Designing a minibinder against a Clostridiaceae PilZ domain protein

The target is a PilZ domain-containing protein from Clostridiaceae, and the sequence shown may be just one domain of it. The binder is a helical minibinder of 68 residues.

Target sequence: MVVEKRRYKRVKFDCEILYPTVIYNNEKRLFSDNCKLYTVDISEAGIALKSNFFIPKDAFITFFLRIEDHLPFRALVKVRWNKSSNGFFFCGGEFIALNLEDIHKIRTYITKHTNNMEV

Starting binder: MSEEEFQKRLDEIVTVISILTGVSEEELRAFVKKISKNLNRYGVLVRLEERYWAGDPQYRLYRERFLQ

Computed backbone of the complex, before any changes:
């Protein structure tokens, strides 16, 4: 069996996304100040988001992500799924590439918060 | 990282960076060719992002406002 079945651990992570830009069909989509985007959970490989505006599958989202007291870093995510629920939009995607320093910030956060929740 | 996965991610990153920065895809791919001699596949992707994000006006503004 050669299929990778290991899932990256996901932990709840709730913060407002700063300076999001959405790219779809080779175009930037600019949003007003009324557009809000928040994280829901995070892993080393990806992130789930909640928004008050629609983000299509296969869109790219770039934004600044701050984990605890670390310096923020820019993330680039490709959207793999989306859904609507109770007047909100949710989507999830994969990080395209993160440097080792930024991976370390995520990994440390996951380790700290996984020890408080039996899996 | 497989060559197929690398090329898919590379194509995606090149397109996105070009849209965000205005740098041509031709220039981005020339840079990739130059750095590929010294970096593994994932390292190429990371270096490509790092090389061209410094010119993003939104990133510069964020750093100036939130980093002292």
């Amino acid at each position: 069996m050669v299929v990778e079945k290991r899932r990256y651990k996901r932990v709840k992570f709730d913060c407002e996304i700063l300076y999001p830009t959405v790219i779809y069909n080779n175009e930037k989509r600019l949003f007003s100040d009324n557009c809000k985007l928040y994280t829901v959970d995070i892993s080393e490989a990806g992130i789930a988001l909640k928004s008050n505006f629609f983000i299509p599958k296969d869109a790219f989202i770039t934004f600044f992500l701050r984990i605890e007291d670390h310096l923020p870093f820019r993330a680039l995510v490709k959207v793999r799924w989306n859904k609507s629920s109770n007047g909100f939009f949710f989507c999830g995607g994969e990080f395209i590439a993160l440097n080792l320093e930024d991976i370390h910030k995520i990994r440390t956060y996951i380790t700290k918060h996984t020890n408080n929740m039996e899996v | 990282m497989s060559e197929e996965e690398f090329q898919k991610r590379l194509d995606e990153i090149v397109t996105v960076i070009s849209i965000l920065t205005g740098v041509s895809e031709e220039e981005l791919r020339a840079f990739v060719k130059k750095i590929s001699k010294n970096l593994n596949r994932y390292g190429v992707l990371v270096r490509l992002e790092e090389r061209y994000w410094a010119g993003d006006p939104q990133y510069r503004l964020y750093r100036e406002r939130f980093l002292q």

The target's site spans strand residues, including T21, I23, F60, F64, R74 and L76, and loop segments such as L18 to P20 and I96 to N99. All structures and binding outcomes here are computed rather than measured. Each candidate is built on and compared with the reference, the best design so far.

1. L61K puts a charge on binder helix 4, where leucine has no steady target contact. Is predicted binding up, down or flat? Flat, more or less, so the reference stays. The lysine finds no lasting partner either.

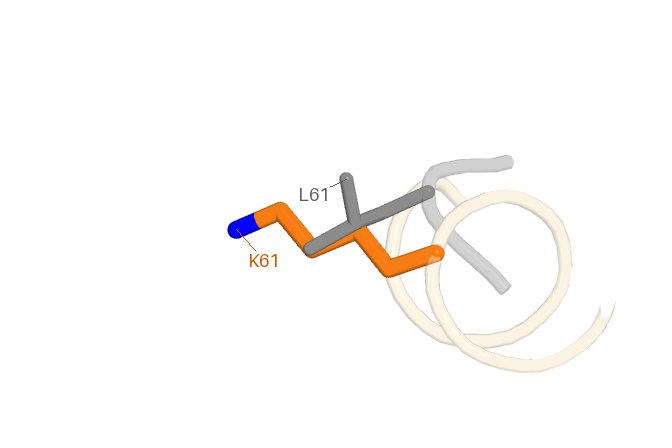
L61K, with no target residue near enough to draw; close-ups show old side chains in gray, new ones in orange and target residues in blue. In every panel, a dashed line is a polar contact in that particular model; the discussion ignores those that don't recur across predictions.

2. Y42L/W53F/Y59H/R65K changes four binder contacts. Y42 meets target A97 and L98, W53 lies against target R74, Y59 against target F64, and R65 hydrogen-bonds to target Y19. Would this tighten or loosen the modelled grip? Loosen it. No reliable binding arrangement emerges, and no single substitution can be blamed.

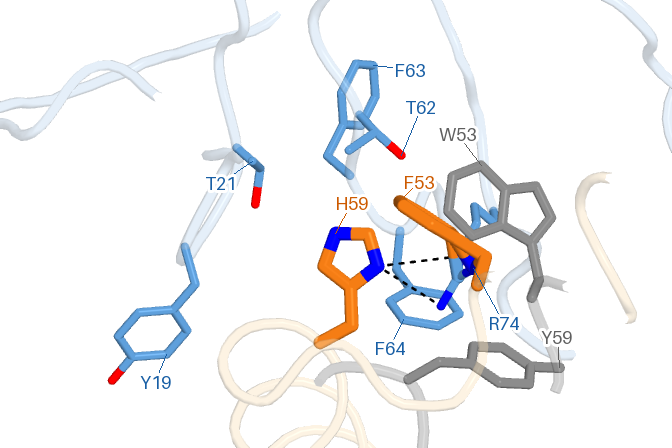
Y59H and W53F, with target Y19, F64 and R74.

3. In T15Y/I19Y/L20Q/Y62S, binder T15 grazes target N26, I19 meets target N26 and K28, L20 meets target I23, and Y62 rests on target L18, Y19, F64 and P72. Does the predicted association weaken or strengthen? It weakens greatly, leaving the binder's placement uncertain. Added bulk and lost hydrophobic surface could both contribute.

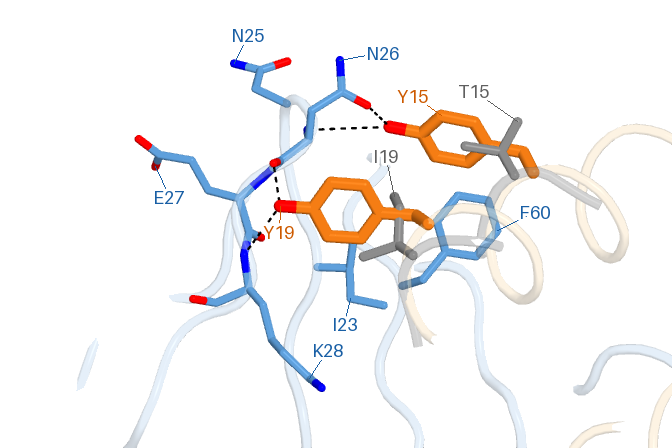
I19Y and T15Y, with target I23, N26 and K28.

4. L45M replaces a helix 3 leucine that just brushes target A97. Up, down or flat for computed binding? Down, with no dependable model of the complex. So slight a contact does not explain the loss, though the branched leucine may support the binder's own fold.

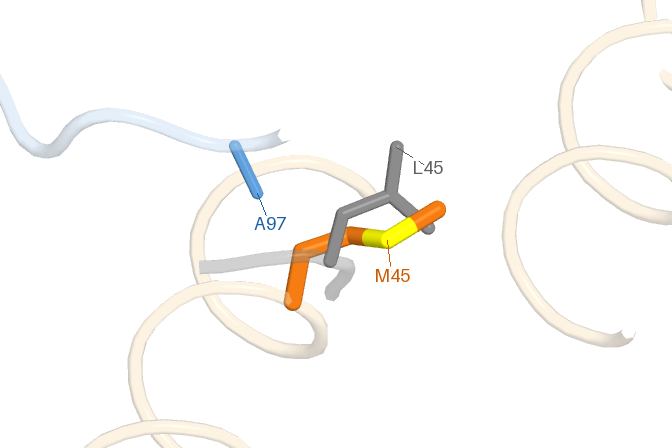
L45M, with target A97.

5. In T15S/A54G/Y59D/L61K, binder T15 grazes target N26 and Y59 lies against target F64, while A54 and L61 have no steady target partners. Is the grip expected to tighten or loosen? To tighten considerably, making this the reference. S15 hydrogen-bonds to target N26, K61 leans on target Y19, and D59 keeps the F64 contact while forming a salt bridge with target R74. That charge pairing is a plausible contributor, but it is not isolated, and L61K alone made little difference.

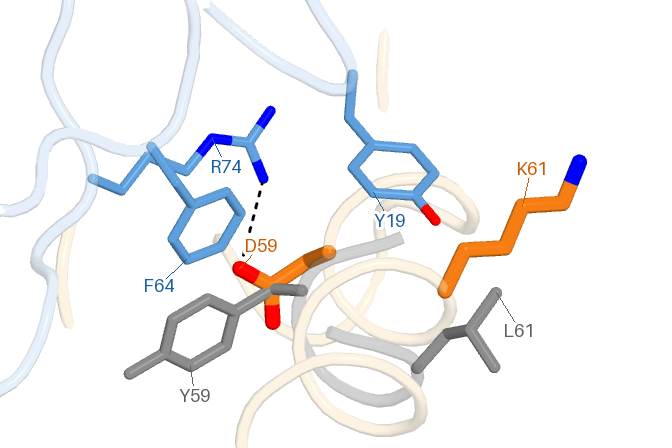
Y59D and L61K, with target Y19, F64 and R74.

6. I19Y now comes alone, replacing the helix 1 isoleucine beside target N26 and K28. Does it weaken or strengthen the modelled association? It weakens it sharply, and no convincing complex forms in the prediction. The ring may be too large for this edge of the site, which could also help explain candidate 3.

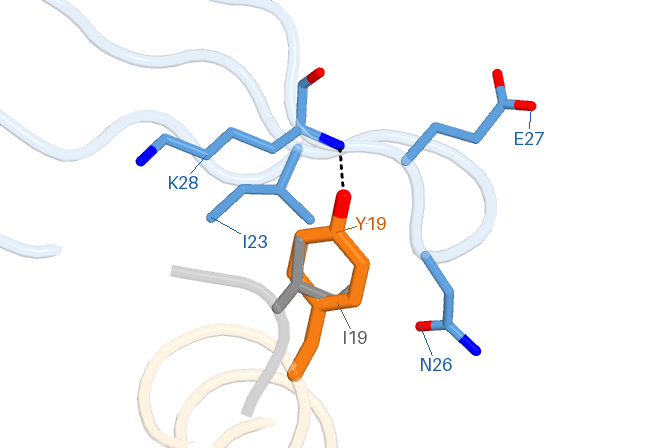
I19Y, with target I23, N26 and K28.

7. In L20F/Y42W/K61L/Y62Q, binder L20 touches target T21, I23 and K28, and Y42 hydrogen-bonds to the backbone of target L98. K61 touches target Y19, and Y62 covers target Y19, F64 and P72. Is predicted binding up, down or flat? Far down. F20 meets target T21 and R74 instead, W42 loses the hydrogen bond, L61 loses contact, and Q62 keeps only F64. The salt bridge from binder D56 to target R74 also disappears, so the damage may have several sources.

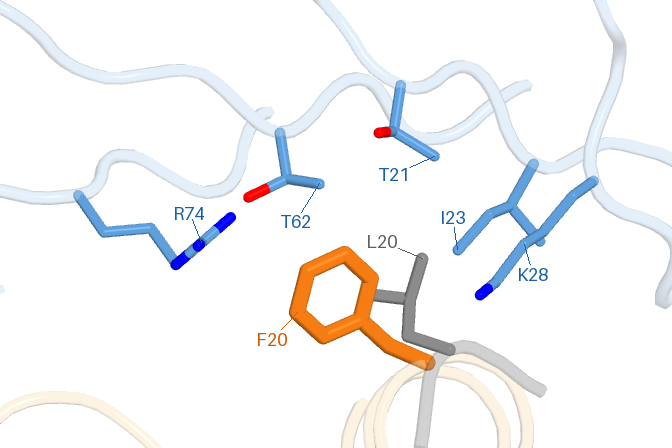
L20F, with target T21, I23, K28 and R74.

8. R63F swaps a helix 4 arginine with no steady target contact for an aromatic ring. Would the computed grip tighten or loosen? Loosen, by a lot. The binder can no longer be placed with confidence, and the old contacts offer no explanation.

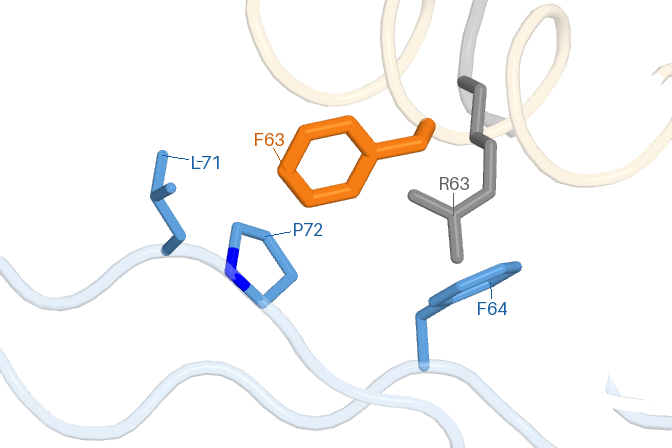
R63F, with target F64, L71 and P72.

9. In K8M/R9E/L20S/Y62L, binder K8 sits near the like charges of target K78 and R80, and R9 hydrogen-bonds to the backbone of target I96. L20 and Y62 rest on the target patches around I23 and F64, respectively. Does the predicted association weaken or strengthen? It weakens greatly, with no trustworthy arrangement. Any relief of repulsion may be outweighed by changing three working contacts.

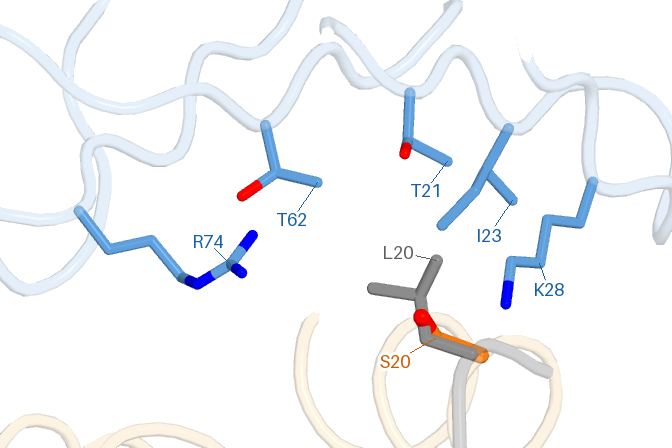
L20S, with target T21, I23 and K28.

10. R63K keeps the positive charge at a binder position with no lasting target partner. Up, down or flat for modelled binding? Far down. The lysine only skims target F64. Since phenylalanine also fares badly, arginine may have a structural role that the interface contacts do not reveal.

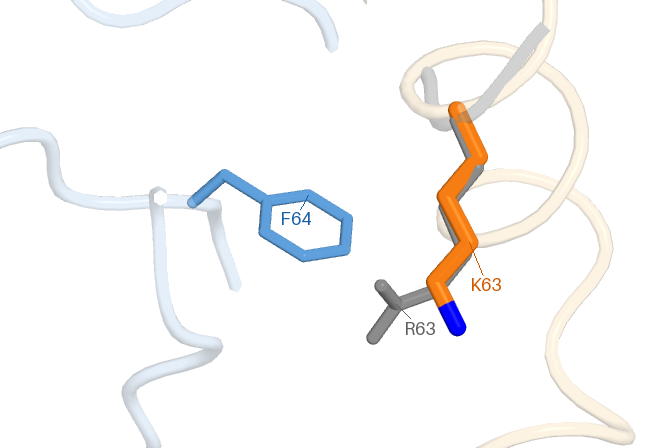
R63K, with target F64.

11. E50L replaces the helix 3 glutamate that hydrogen-bonds to target N99. Is the grip expected to tighten or loosen? To loosen. Leucine makes no steady contact, probably because a hydrocarbon side chain cannot hydrogen-bond to the asparagine amide.

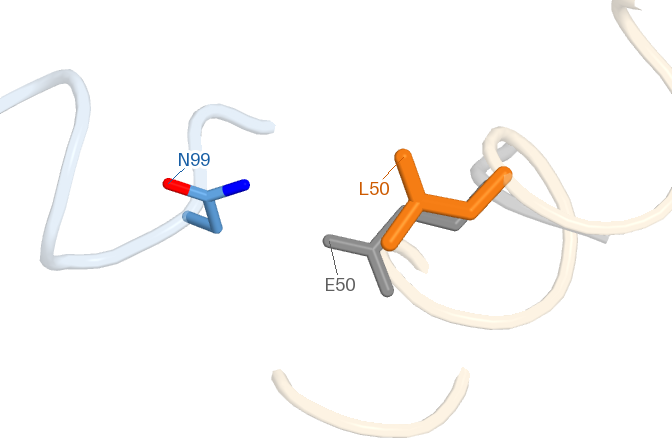
E50L, with target N99.

12. Y62L alone changes the helix 4 tyrosine lying across target Y19, F64 and P72. Does it weaken or strengthen the computed association? It weakens it severely. Leucine retains Y19 and F64 but misses P72, and binder D56 loses its salt bridge to target R74. A broad ring seems to suit this patch, consistent with the poor showing of the serine and glutamine candidates.

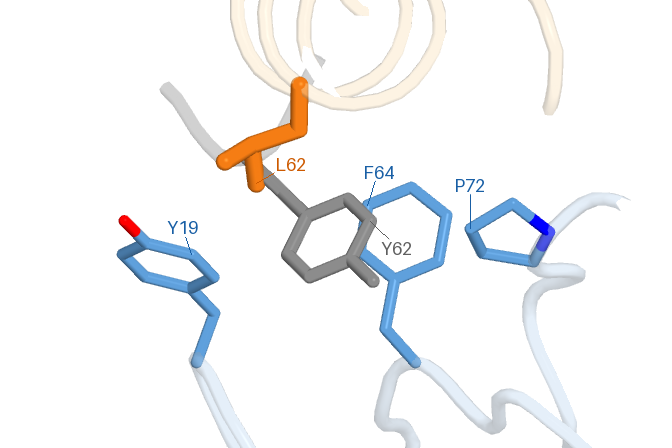
Y62L, with target Y19, F64 and P72.

13. W53L shrinks the helix 3 tryptophan resting on target R74 and L76. Is predicted binding up, down or flat? Down. L53 still touches R74 and hydrogen-bonds to it through its backbone, but no longer reaches L76. The wide indole probably spans the two better.

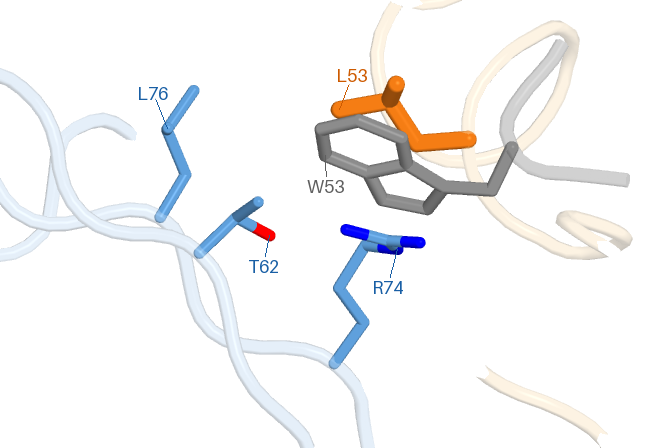
W53L, with target T62, R74 and L76.

14. F66Y adds a hydroxyl to a helix 4 ring that touches target R66 and P72. Would the modelled grip tighten or loosen? Tighten, and this candidate becomes the reference. Y66 contacts target L18, F64 and P72 and hydrogen-bonds to the target backbone at L18 and F64. The hydroxyl likely adds polar anchoring while the ring preserves hydrophobic contact.

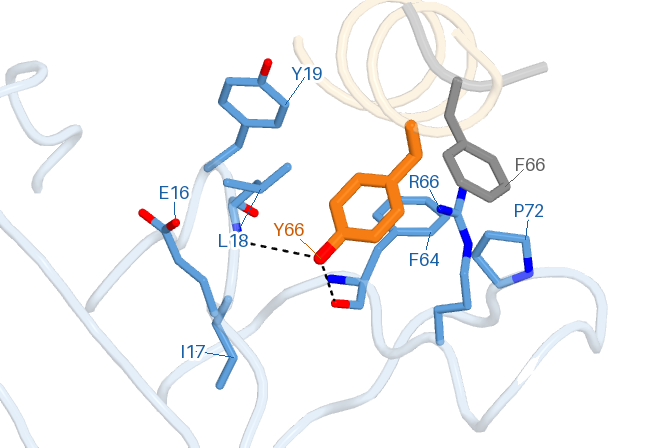
F66Y, with target L18, F64, R66 and P72.

15. E49Q neutralizes a helix 3 glutamate in faint contact with target L76, I96 and A97. Does the predicted association weaken or strengthen? It strengthens, giving a new reference. Q49 hydrogen-bonds to the backbone of target A97, and binder L45 settles against that residue. An amide can donate a hydrogen bond where a carboxylate cannot, and probably tolerates these nonpolar surroundings better.

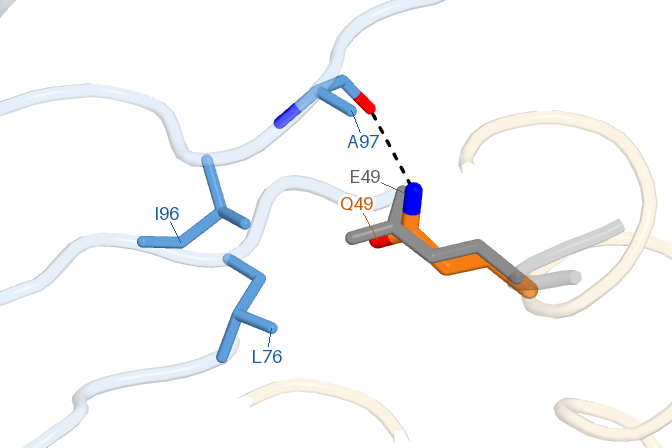
E49Q, with target L76, I96 and A97.

16. V16F enlarges the helix 1 valine nestled among target I23, F60 and L76. Up, down or flat for computed binding? Far down. The ring keeps those partners and also reaches target T62, while binder L20 stops resting on target K28. More contact need not mean a better fit, and the ring may crowd a space sized for valine.

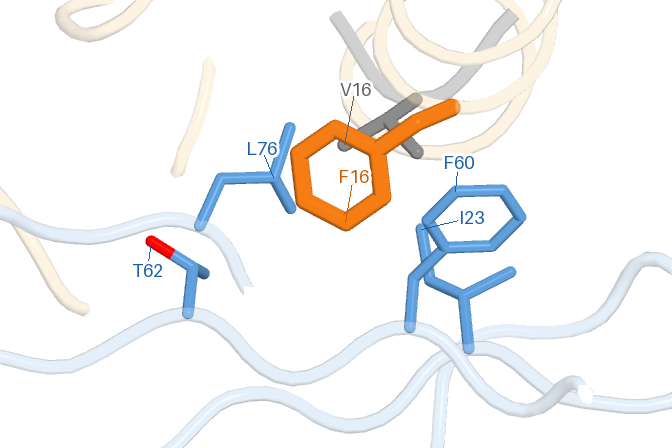
V16F, with target I23, F60, T62 and L76.

17. W53L returns on the reference carrying Y66 and Q49, where the tryptophan still covers target R74 and L76. Is the grip expected to tighten or loosen? To loosen, this time greatly. Only a backbone hydrogen bond to R74 remains at this position, again suggesting that leucine cannot replace the indole's surface.

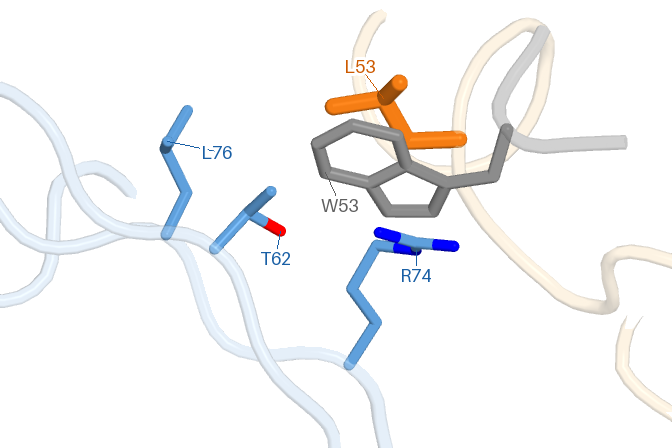
W53L, with target T62, R74 and L76.

18. D56E lengthens the binder loop aspartate that forms a salt bridge with target R74. Does it weaken or strengthen the modelled association? It weakens it greatly. Glutamate keeps the charge but has no steady contact, probably because the extra methylene misplaces the carboxylate.

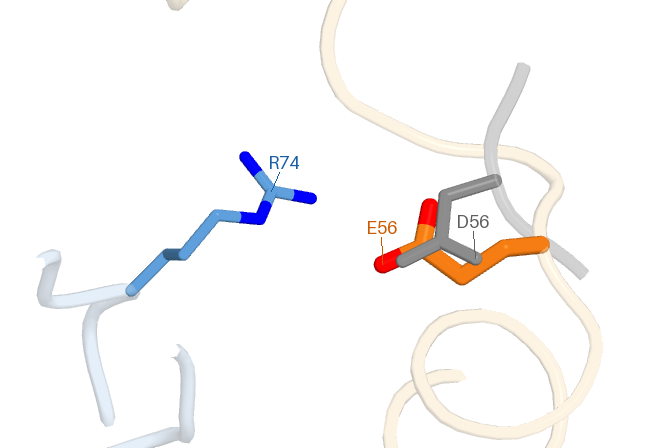
D56E, with target R74.

The best design overall is candidate 15, carrying T15S/E49Q/A54G/Y59D/L61K/F66Y. Its interface is confidently modelled, and it is predicted to bind far better than the start.

Final binder: MSEEEFQKRLDEIVSVISILTGVSEEELRAFVKKISKNLNRYGVLVRLQERYWGGDPQDRKYRERYLQ

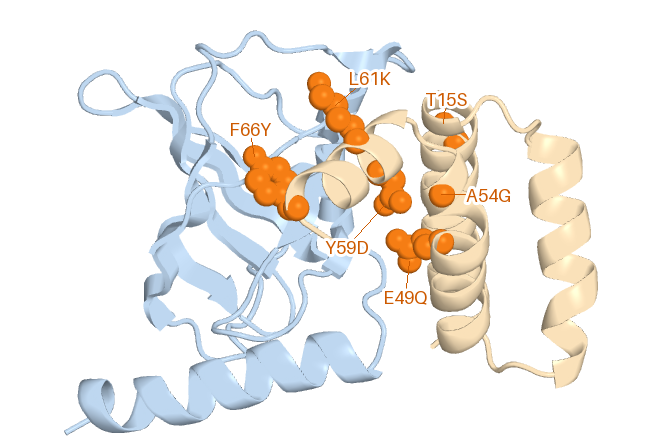
The final complex, with the target in pale blue, the binder in pale orange and side chains that differ from the start as orange spheres.

The predictions favor compact hydrophobic side chains on binder helix 1: V16 against target I23, F60 and L76, and I19 beside target N26. They favor broad rings elsewhere, with binder W53 over target R74 and L76, Y62 across target Y19, F64 and P72, and Y66 beside target L18.

Among polar contacts, they favor a neutral amide at binder position 49 for the backbone of target A97, a hydrogen-bonding E50 for target N99, and the short D56 for target R74. Binder D59 also pairs with R74, while L20 and Y42 contact the target near I23 and L98, though none of these three was changed alone.

The models argue against aromatic rings at binder positions 16 and 19, leucine at 50, 53 or 62, and a longer acid at 56. They also favor keeping binder L45 and R63, whose importance their target contacts do not explain.